Mutating a minibinder against a DUF302 protein

The target is a DUF302 domain-containing protein from unclassified Methylophaga.

Target sequence: MENLNIAISEHNYRIIHKSDIGSAIRERGDEDFPLSIVISFCNITYAKEMMLINEQLINDMPCIMTVRESSNGVIIGTRLMDENVADKKQAEFAARINDNLKKIMEATVL

Starting minibinder sequence: NSFSEAEILKAIGAPPGSRAEIIASSRSPRGARRLYRQFLRERGRDVRRARRVRLFTFLLVVTDENGNKKPYLVILIKNN

Here is the predicted structure of the unmutated complex.
């Protein structure tokens, strides 16, 4: 978790909230429910840039990473912006954001 | 001693028909072992287990049958 926090911060994102969904489920009686955490983050400069290109992109901005337990490992996931769009500025922004997300993930295990 | 695409997709819980594009893989990077130790601590498990397992790390993109792409960092373990 600390490595992911550092990687997010180093890519100019700010962690807003962590939701420990797995702990909440376990507290309700499902004691063996696996680890499941949602981390929300943002960069205000990127959000402004995105909305200046197309204000509807706020619906597509990736704002979370998930951390969950698998039967034999740990899974960290997010989603990517759609790069296959006609508007060139939108496609270039999406590609830059997607590259940053992949770099954050890679940095987490270095 | 590695993991197949099918095993990785199963560990992720990817929908049927998904495919994985592996961008990078490595065995036992220090950051992955440290992350796994922190995971064990959060679950109240013996953190010394992190020294007794082999770690296989994959950075990949999963594409579902509708073309939706999701990147994952996957740390899978095998006992020694």
């Amino acid at each position: 978790m600390e490595n992911l926090n550092i990687a997010i911060s180093e890519h100019n994102y700010r962690i807003i909230h962590k939701s420990d969904i797995g702990s909440a489920i376990r507290e309700r009686g499902d004691e063996d429910f696996p680890l499941s955490i949602v981390i929300s983050f943002c960069n205000i400069t990127y959000a402004k840039e995105m909305m200046l290109i197309n204000e509807q992109l706020i619906n597509d901005m990736p704002c979370i990473m998930t951390v969950r337990e698998s039967s034999n490992g740990v899974i960290i996931g997010t989603r990517l912006m759609d790069e296959n769009v006609a508007d060139k500025k939108q496609a270039e922004f999406a590609a830059r954001i997607n590259d940053n997300l992949k770099k954050i993930m890679e940095a987490t295990v270095l | 001693n590695s993991f197949s695409e099918a095993e990785i997709l199963k560990a992720i819980g990817a929908p049927p028909g998904s495919r994985a594009e592996i961008i990078a893989s490595s065995r036992s990077p220090r950051g992955a072992r440290r992350l796994y130790r922190q995971f064990l601590r959060e679950r109240g498990r013996d953190v010394r287990r992190a020294r007794r397992v082999r770690l296989f790390t994959f950075l990949l993109v999963v594409t579902d049958e509708n073309g939706n792409k999701k990147p994952y960092l996957v740390i899978l373990i095998k006992n020694n």

Every structure and every effect on binding described here is a computed prediction, not a laboratory measurement.

Round 1 takes the starting design as the baseline, the best design so far. In your view, is A32L with L76V a gain or a loss for binding?

Result: A large predicted loss, and both mutations are dropped. In the baseline, A32 in the binder's second helix rests against target V109 and shares a backbone hydrogen bond with it, while L76 in the third strand touches target N72. The variant cannot be placed reliably on the target, so its contacts offer no explanation.

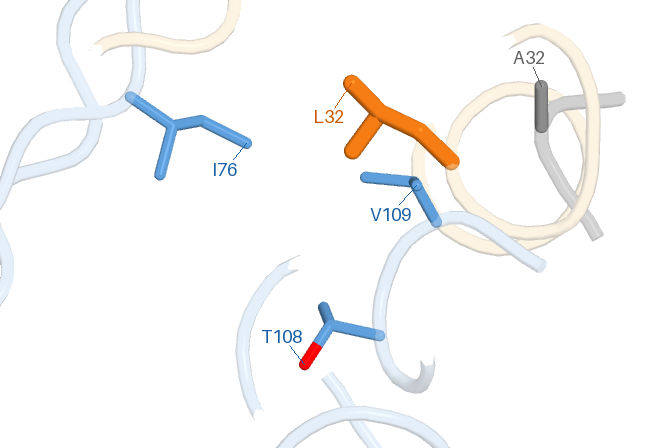
Binder mutation A32L, with the old side chain in gray, the new one in orange, and target I76, T108 and V109 in blue. In every panel, a dashed line is a polar contact in that particular model; the description keeps to bonds found in a majority of the models.

Round 2. If we introduce I77V, does binding go down?

Result: No, it is predicted to go up, and I77V joins the baseline. This third-strand position keeps its backbone hydrogen bond to target N72, though the shorter valine loses the packing there in this model. Binder E42 now reaches target L35, and binder R43 leans on target R26, so the benefit may be indirect.

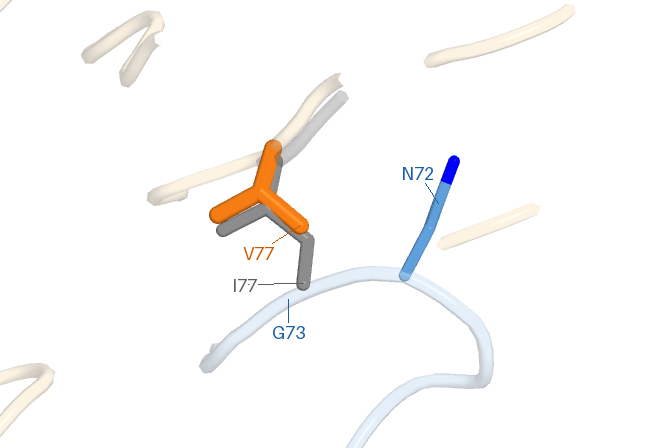
Binder mutation I77V beside target N72 and G73.

Round 3. What is your verdict on A11I: a help, a hindrance, or neither?

Result: A major hindrance to predicted binding, so alanine stays. The backbone of A11, in the binder's first helix, hydrogen-bonds to target S70. Isoleucine loses that bond and only grazes target R68, S70, N72 and I75. Its branched bulk apparently finds no useful place to settle.

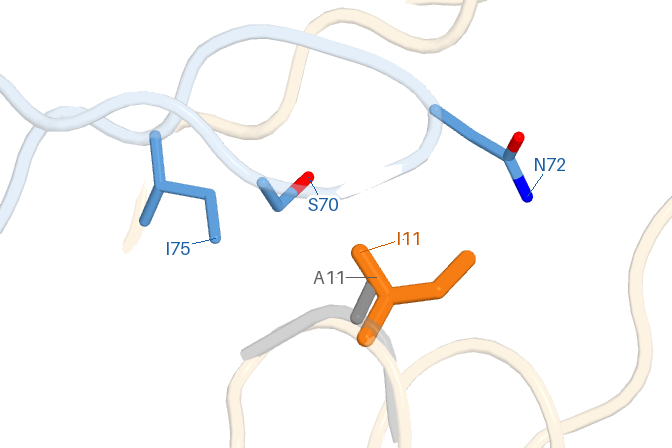
Binder mutation A11I near target S70, N72 and I75.

Round 4. Is L59F with P71R expected to enhance or reduce affinity?

Result: It is expected to do neither, and the baseline stands. On the binder's second strand, phenylalanine extends the contact with target M105 to E106 and V109. On the third, arginine keeps the backbone bond to target T78 but trades packing against T78 and R79 for K102. Binder K69 gains a backbone bond to target L80 while bonds to target S70 and N3 vanish, so gains and losses may cancel.

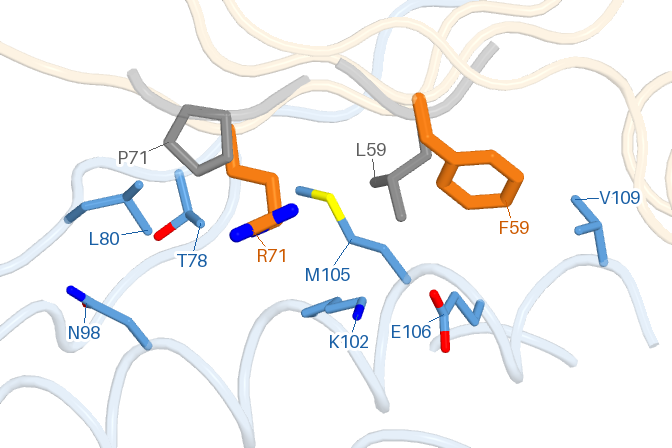
Binder mutations P71R and L59F with target T78, L80, K102, M105, E106 and V109.

Round 5. Would you estimate that L35E improves, impairs or maintains binding?

Result: It likely impairs binding, as modelled, and is not kept. Binder L35, in the second helix, lies against target V74. Glutamate instead hydrogen-bonds to the backbone of target M1, N3 and L4 and touches T108. Those bonds probably fail to repay the cost of partly burying a charge and giving up a hydrophobic contact.

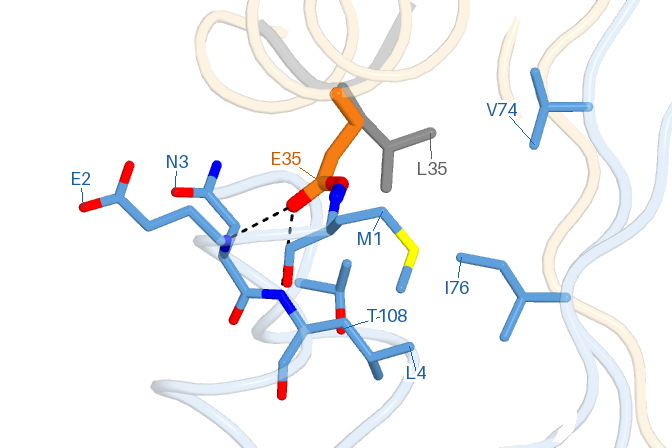
Binder mutation L35E among target M1, N3, L4, V74 and T108.

Round 6. Is it true that R43M with Y72W would leave binding unaffected?

Result: No, predicted binding drops, and neither is retained. R43, in the binder's second helix, forms a salt bridge with target E69 while sitting near the positive target R26. Methionine removes that repulsion but forfeits the bridge. On the third strand, tryptophan covers target I75 and G77 just as tyrosine does. The lost bridge is a plausible cause, though the two mutations are not separated.

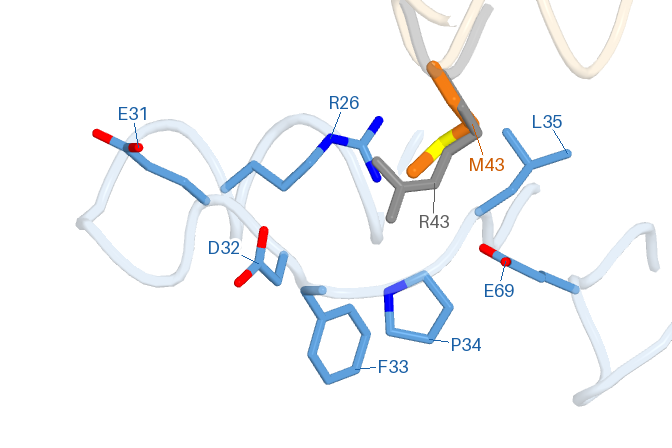
Binder mutation R43M with target R26, P34, L35 and E69.

Round 7. Would you call R43M with L76F a gain or a loss?

Result: A heavy loss in the prediction, leaving the baseline unchanged. Methionine again touches target R26 and L35 without pairing with E69, and phenylalanine finds only target N72, as leucine does. Both R43M variants fare poorly, which suggests the charge matters, but each carries another enlarged side chain that could be responsible.

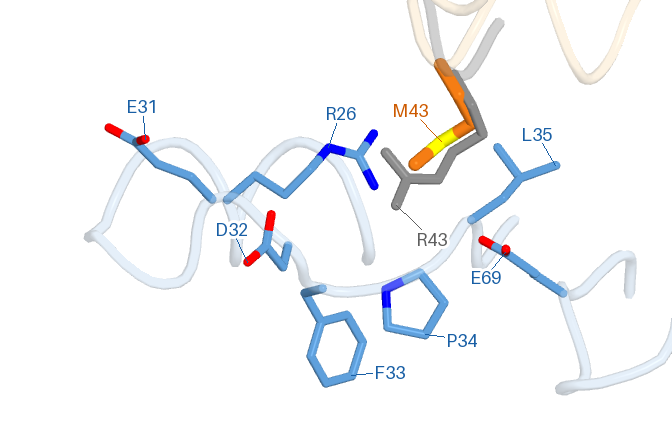
Binder mutation R43M near target R26, L35 and E69.

Round 8. So if we put in L73W, does binding fall?

Result: Yes, computed binding falls sharply, and leucine stays. From the binder's third strand, L73 nestles among target I76 and the helix residues M105, T108 and V109. Tryptophan preserves the backbone bond to target I76 but loses T108. Its broad, rigid ring probably fits poorly between the target's strand and helix.

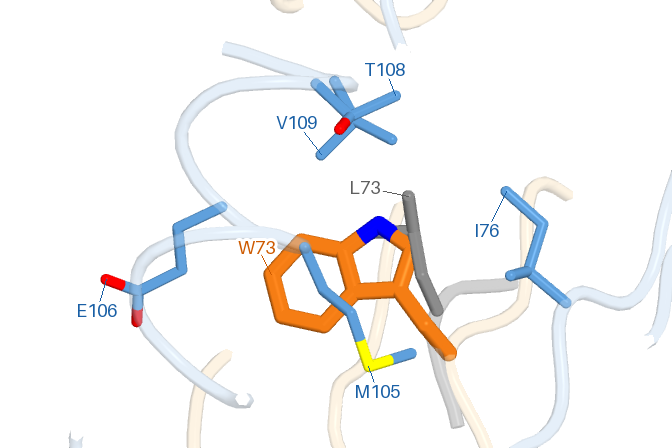
Binder mutation L73W among target I76, M105, T108 and V109.

Round 9. How would you judge V74I: a help, a hindrance, or neither?

Result: A predicted hindrance, so valine remains. Either side chain at this third-strand position meets target I75, and the extra carbon earns no new partner. Farther away, binder G31 loses a backbone bond to target L110, and binder R43 loses its packing with target R26 and L35. The added bulk may nudge how the binder sits.

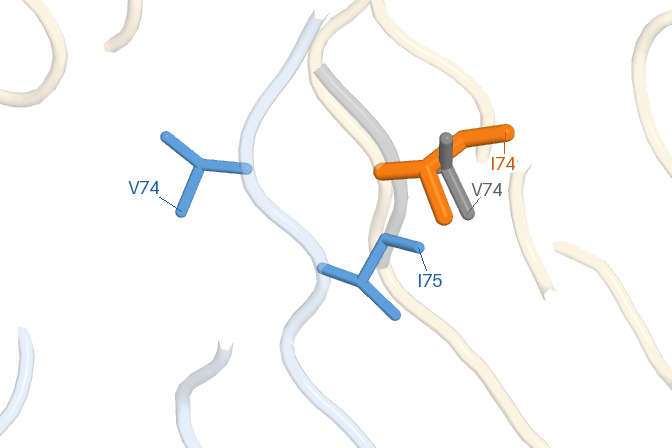
Binder mutation V74I opposite target V74 and I75.

Round 10. Should we expect L35N to be affinity-enhancing or affinity-reducing?

Result: It is expected to be strongly reducing, and is discarded. Asparagine replaces the second-helix leucine that contacts target V74, and no dependable arrangement of the complex emerges. Since glutamate also does worse here, a reasonable inference is that binder position 35 needs a hydrophobic side chain, and that even an uncharged polar one is costly.

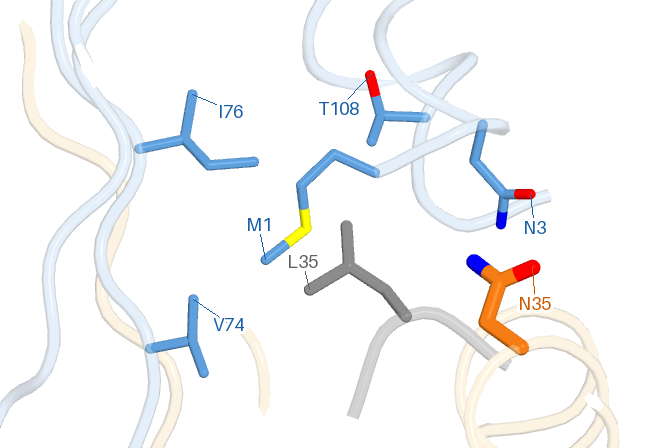
Binder mutation L35N, laid onto the earlier design's pose, with target M1, N3, V74, I76 and T108.

Round 11. By your estimate, does R43K with P71L improve, impair or maintain binding?

Result: It greatly improves predicted binding, and both mutations enter the baseline. Lysine preserves the salt bridge to target E69 and no longer presses against R26, though the like charges remain close. Leucine keeps the backbone bond to target T78 and the contacts with L80 and M105, gives up R79, and reaches L101 and K102. Binder K69 gains a backbone bond to target L80, while binder V61 and Y36 meet target L80 and V74, respectively. Leucine plausibly suits both a strand and this largely nonpolar patch better than proline, but the credit belongs to the pair.

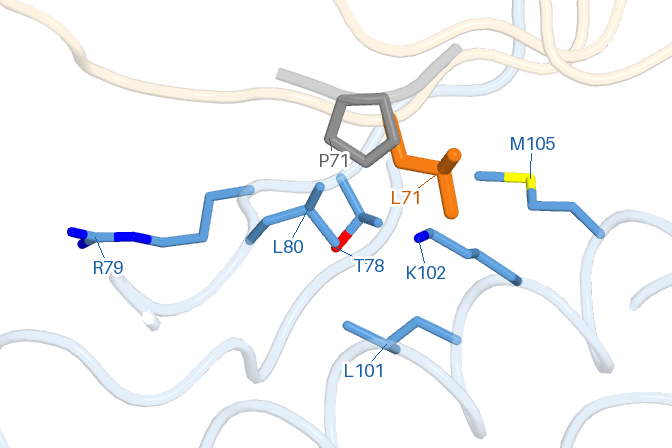
Binder mutation P71L with target T78, L80, L101, K102 and M105.

Round 12. Would Q38V with L73V leave binding as it is?

Result: No, modelled binding drops steeply, and both are rejected. Q38, in the binder's second helix, hydrogen-bonds to the backbone of target M1 and E2, which a valine side chain cannot do. At binder position 73, valine falls short of target T108. Either loss could matter, and this round cannot divide the blame.

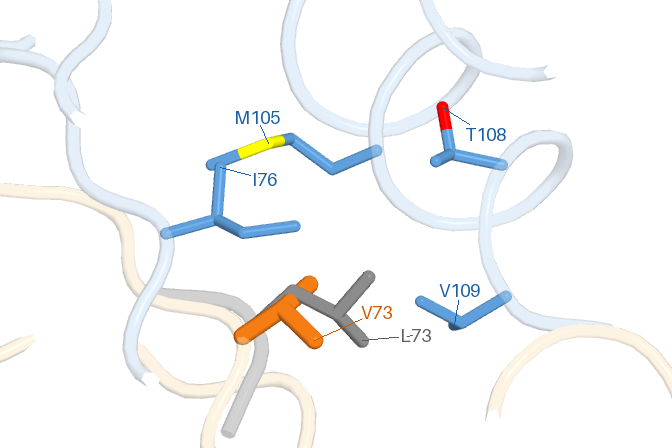
Binder mutation L73V beside target I76, M105, T108 and V109.

Round 13. Is K69L with L73I a gain or a loss, as you see it?

Result: Seemingly neither; the prediction is a wash, and the baseline holds. At position 69 of the binder's third strand, leucine retains lysine's backbone bond and packing with target L80. Isoleucine at 73 keeps all of leucine's partners, including target T108, which tryptophan and valine both miss. That site appears to favor a side chain of leucine's size.

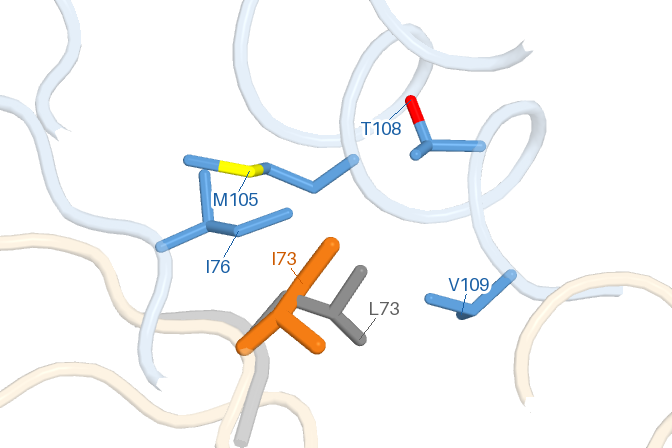
Binder mutation L73I with target I76, M105, T108 and V109.

Round 14. If we now introduce V77T, does binding go down?

Result: No, it is predicted to hold steady, and valine is retained. Threonine has a similar shape and keeps the backbone pairing with target N72, exchanging valine's packing for a hydrogen bond to that residue's backbone. This spot beside a target loop seems to accept a small side chain, polar or not.

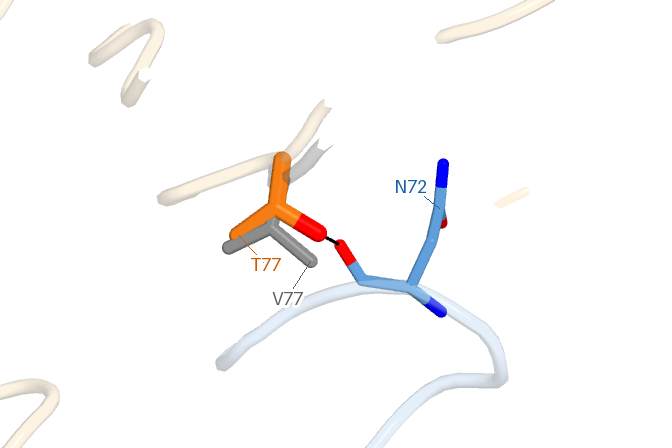
Binder mutation V77T next to target N72.

Round 15. Could you give a verdict on T57M with K70R: help, hindrance, or neither?

Result: A severe hindrance in the prediction, so neither is carried forward. Binder T57, on the second strand, only brushes target V109, and K70, on the third, skims target T78, R79 and L80. Methionine makes fuller contact with target V109, and arginine with R79. These closer contacts do not readily explain the loss, although bringing arginines together could be unfavorable.

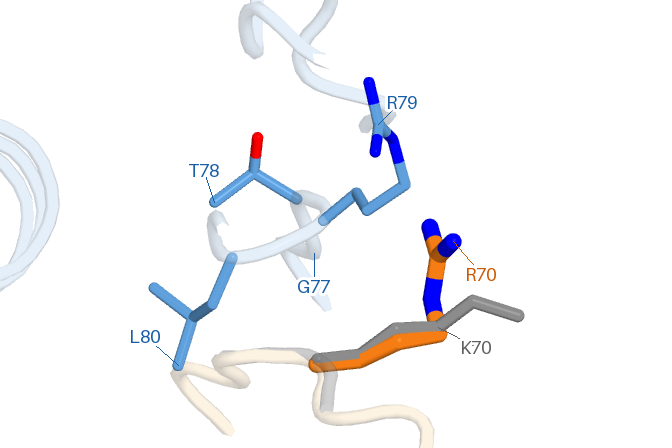
Binder mutation K70R near target T78, R79 and L80.

Round 16. Do you expect Y72F to enhance affinity or reduce it?

Result: It is expected to do neither, and tyrosine stays. Both rings lie over target I75 and G77 from the binder's third strand. That suggests the ring supplies the useful contact and the hydroxyl adds little.

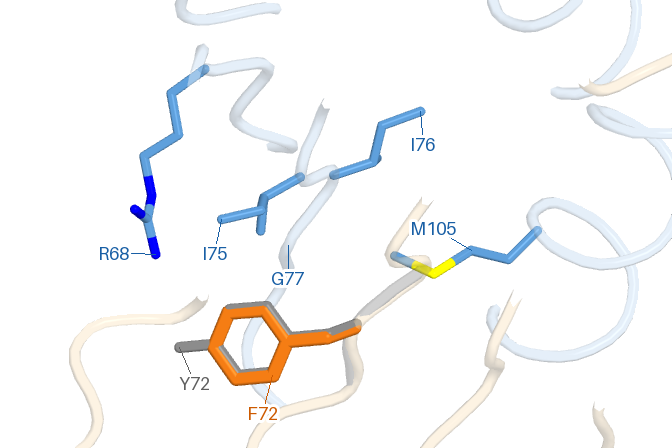
Binder mutation Y72F with target R68, I75 and G77.

Round 17. Is Q38E more likely to improve, impair or maintain binding?

Result: It maintains predicted binding, and the baseline keeps glutamine. Glutamate also hydrogen-bonds to the backbone of target M1 and E2. Both side chains offer an oxygen at about the same reach, so hydrogen bonding to the start of the target chain may matter more here than charge.

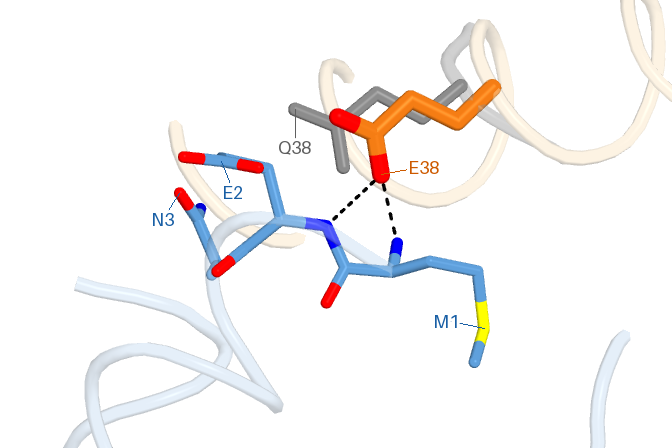
Binder mutation Q38E beside target M1, E2 and N3.

Round 18. Is it true that E42N would make no difference to binding?

Result: Yes, computed binding is essentially unaffected, and the mutation is not adopted. E42, in the binder's second helix, rests on target M1, whereas the shorter asparagine hardly reaches target M1 or L35. The original contact presumably contributes little.

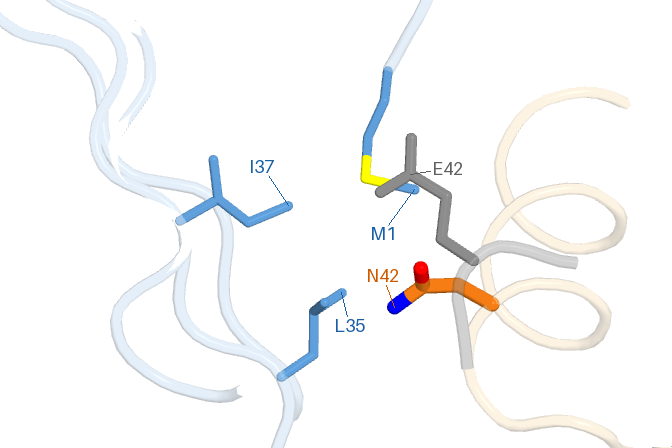
Binder mutation E42N near target M1, L35 and I37.

Round 19. Would you count F39V with K43R as a gain or a loss?

Result: A large predicted loss, and the baseline stands. Binder F39, in the second helix, sits against target L35, E69 and V74. Valine touches the same residues, and arginine keeps the E69 salt bridge while adding a bond to the backbone of target F33. Yet the whole binder shifts, with its I12 losing the bond to target R68 and its L59 leaving target M105. The helix may move to fill the space vacated by the ring, though the return to arginine could also contribute.

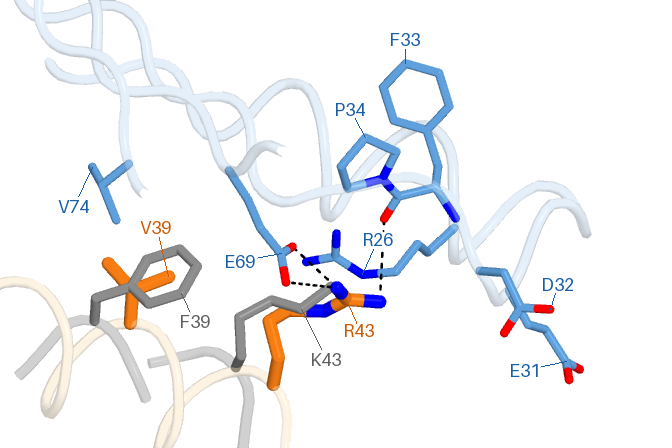
Binder mutations K43R and F39V with target R26, F33, E69 and V74.

The best design overall carries I77V, R43K and P71L. It is predicted to bind far better than the start, with a confidently modelled interface.

Final sequence: NSFSEAEILKAIGAPPGSRAEIIASSRSPRGARRLYRQFLREKGRDVRRARRVRLFTFLLVVTDENGNKKLYLVILVKNN

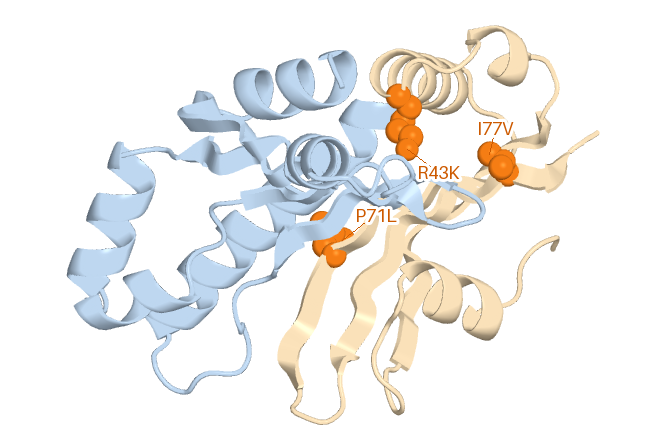
The whole final complex, with the target in pale blue, the binder in pale orange, and side chains that differ from the start as orange spheres.

What, then, does this target want from a binder? The predictions favor a strand running alongside its own, with binder positions 69, 71, 73, 75 and 77 making backbone bonds to target L80, T78, I76, V74 and N72. On that binder strand they favor leucine at 71, reaching toward target L101 and M105, and leucine or isoleucine at 73, reaching target T108. Tyrosine or phenylalanine suits binder position 72, valine suits 74, and valine or threonine suits 77.

On the binder's second helix, the predictions favor a hydrophobic leucine at 35, glutamine or glutamate at 38 for the backbone of target M1 and E2, and probably the full phenylalanine ring at 39. They also favor a positive charge at 43 facing target E69, with lysine there and leucine at 71 the best combination tried.

They disfavor polar residues at binder position 35 and extra bulk at 11, 73 and 74. Less certainly, because the evidence comes from paired mutations, they discourage shortening 73, removing the charge at 43, replacing the leucine at 76, or enlarging 57 and 70 together.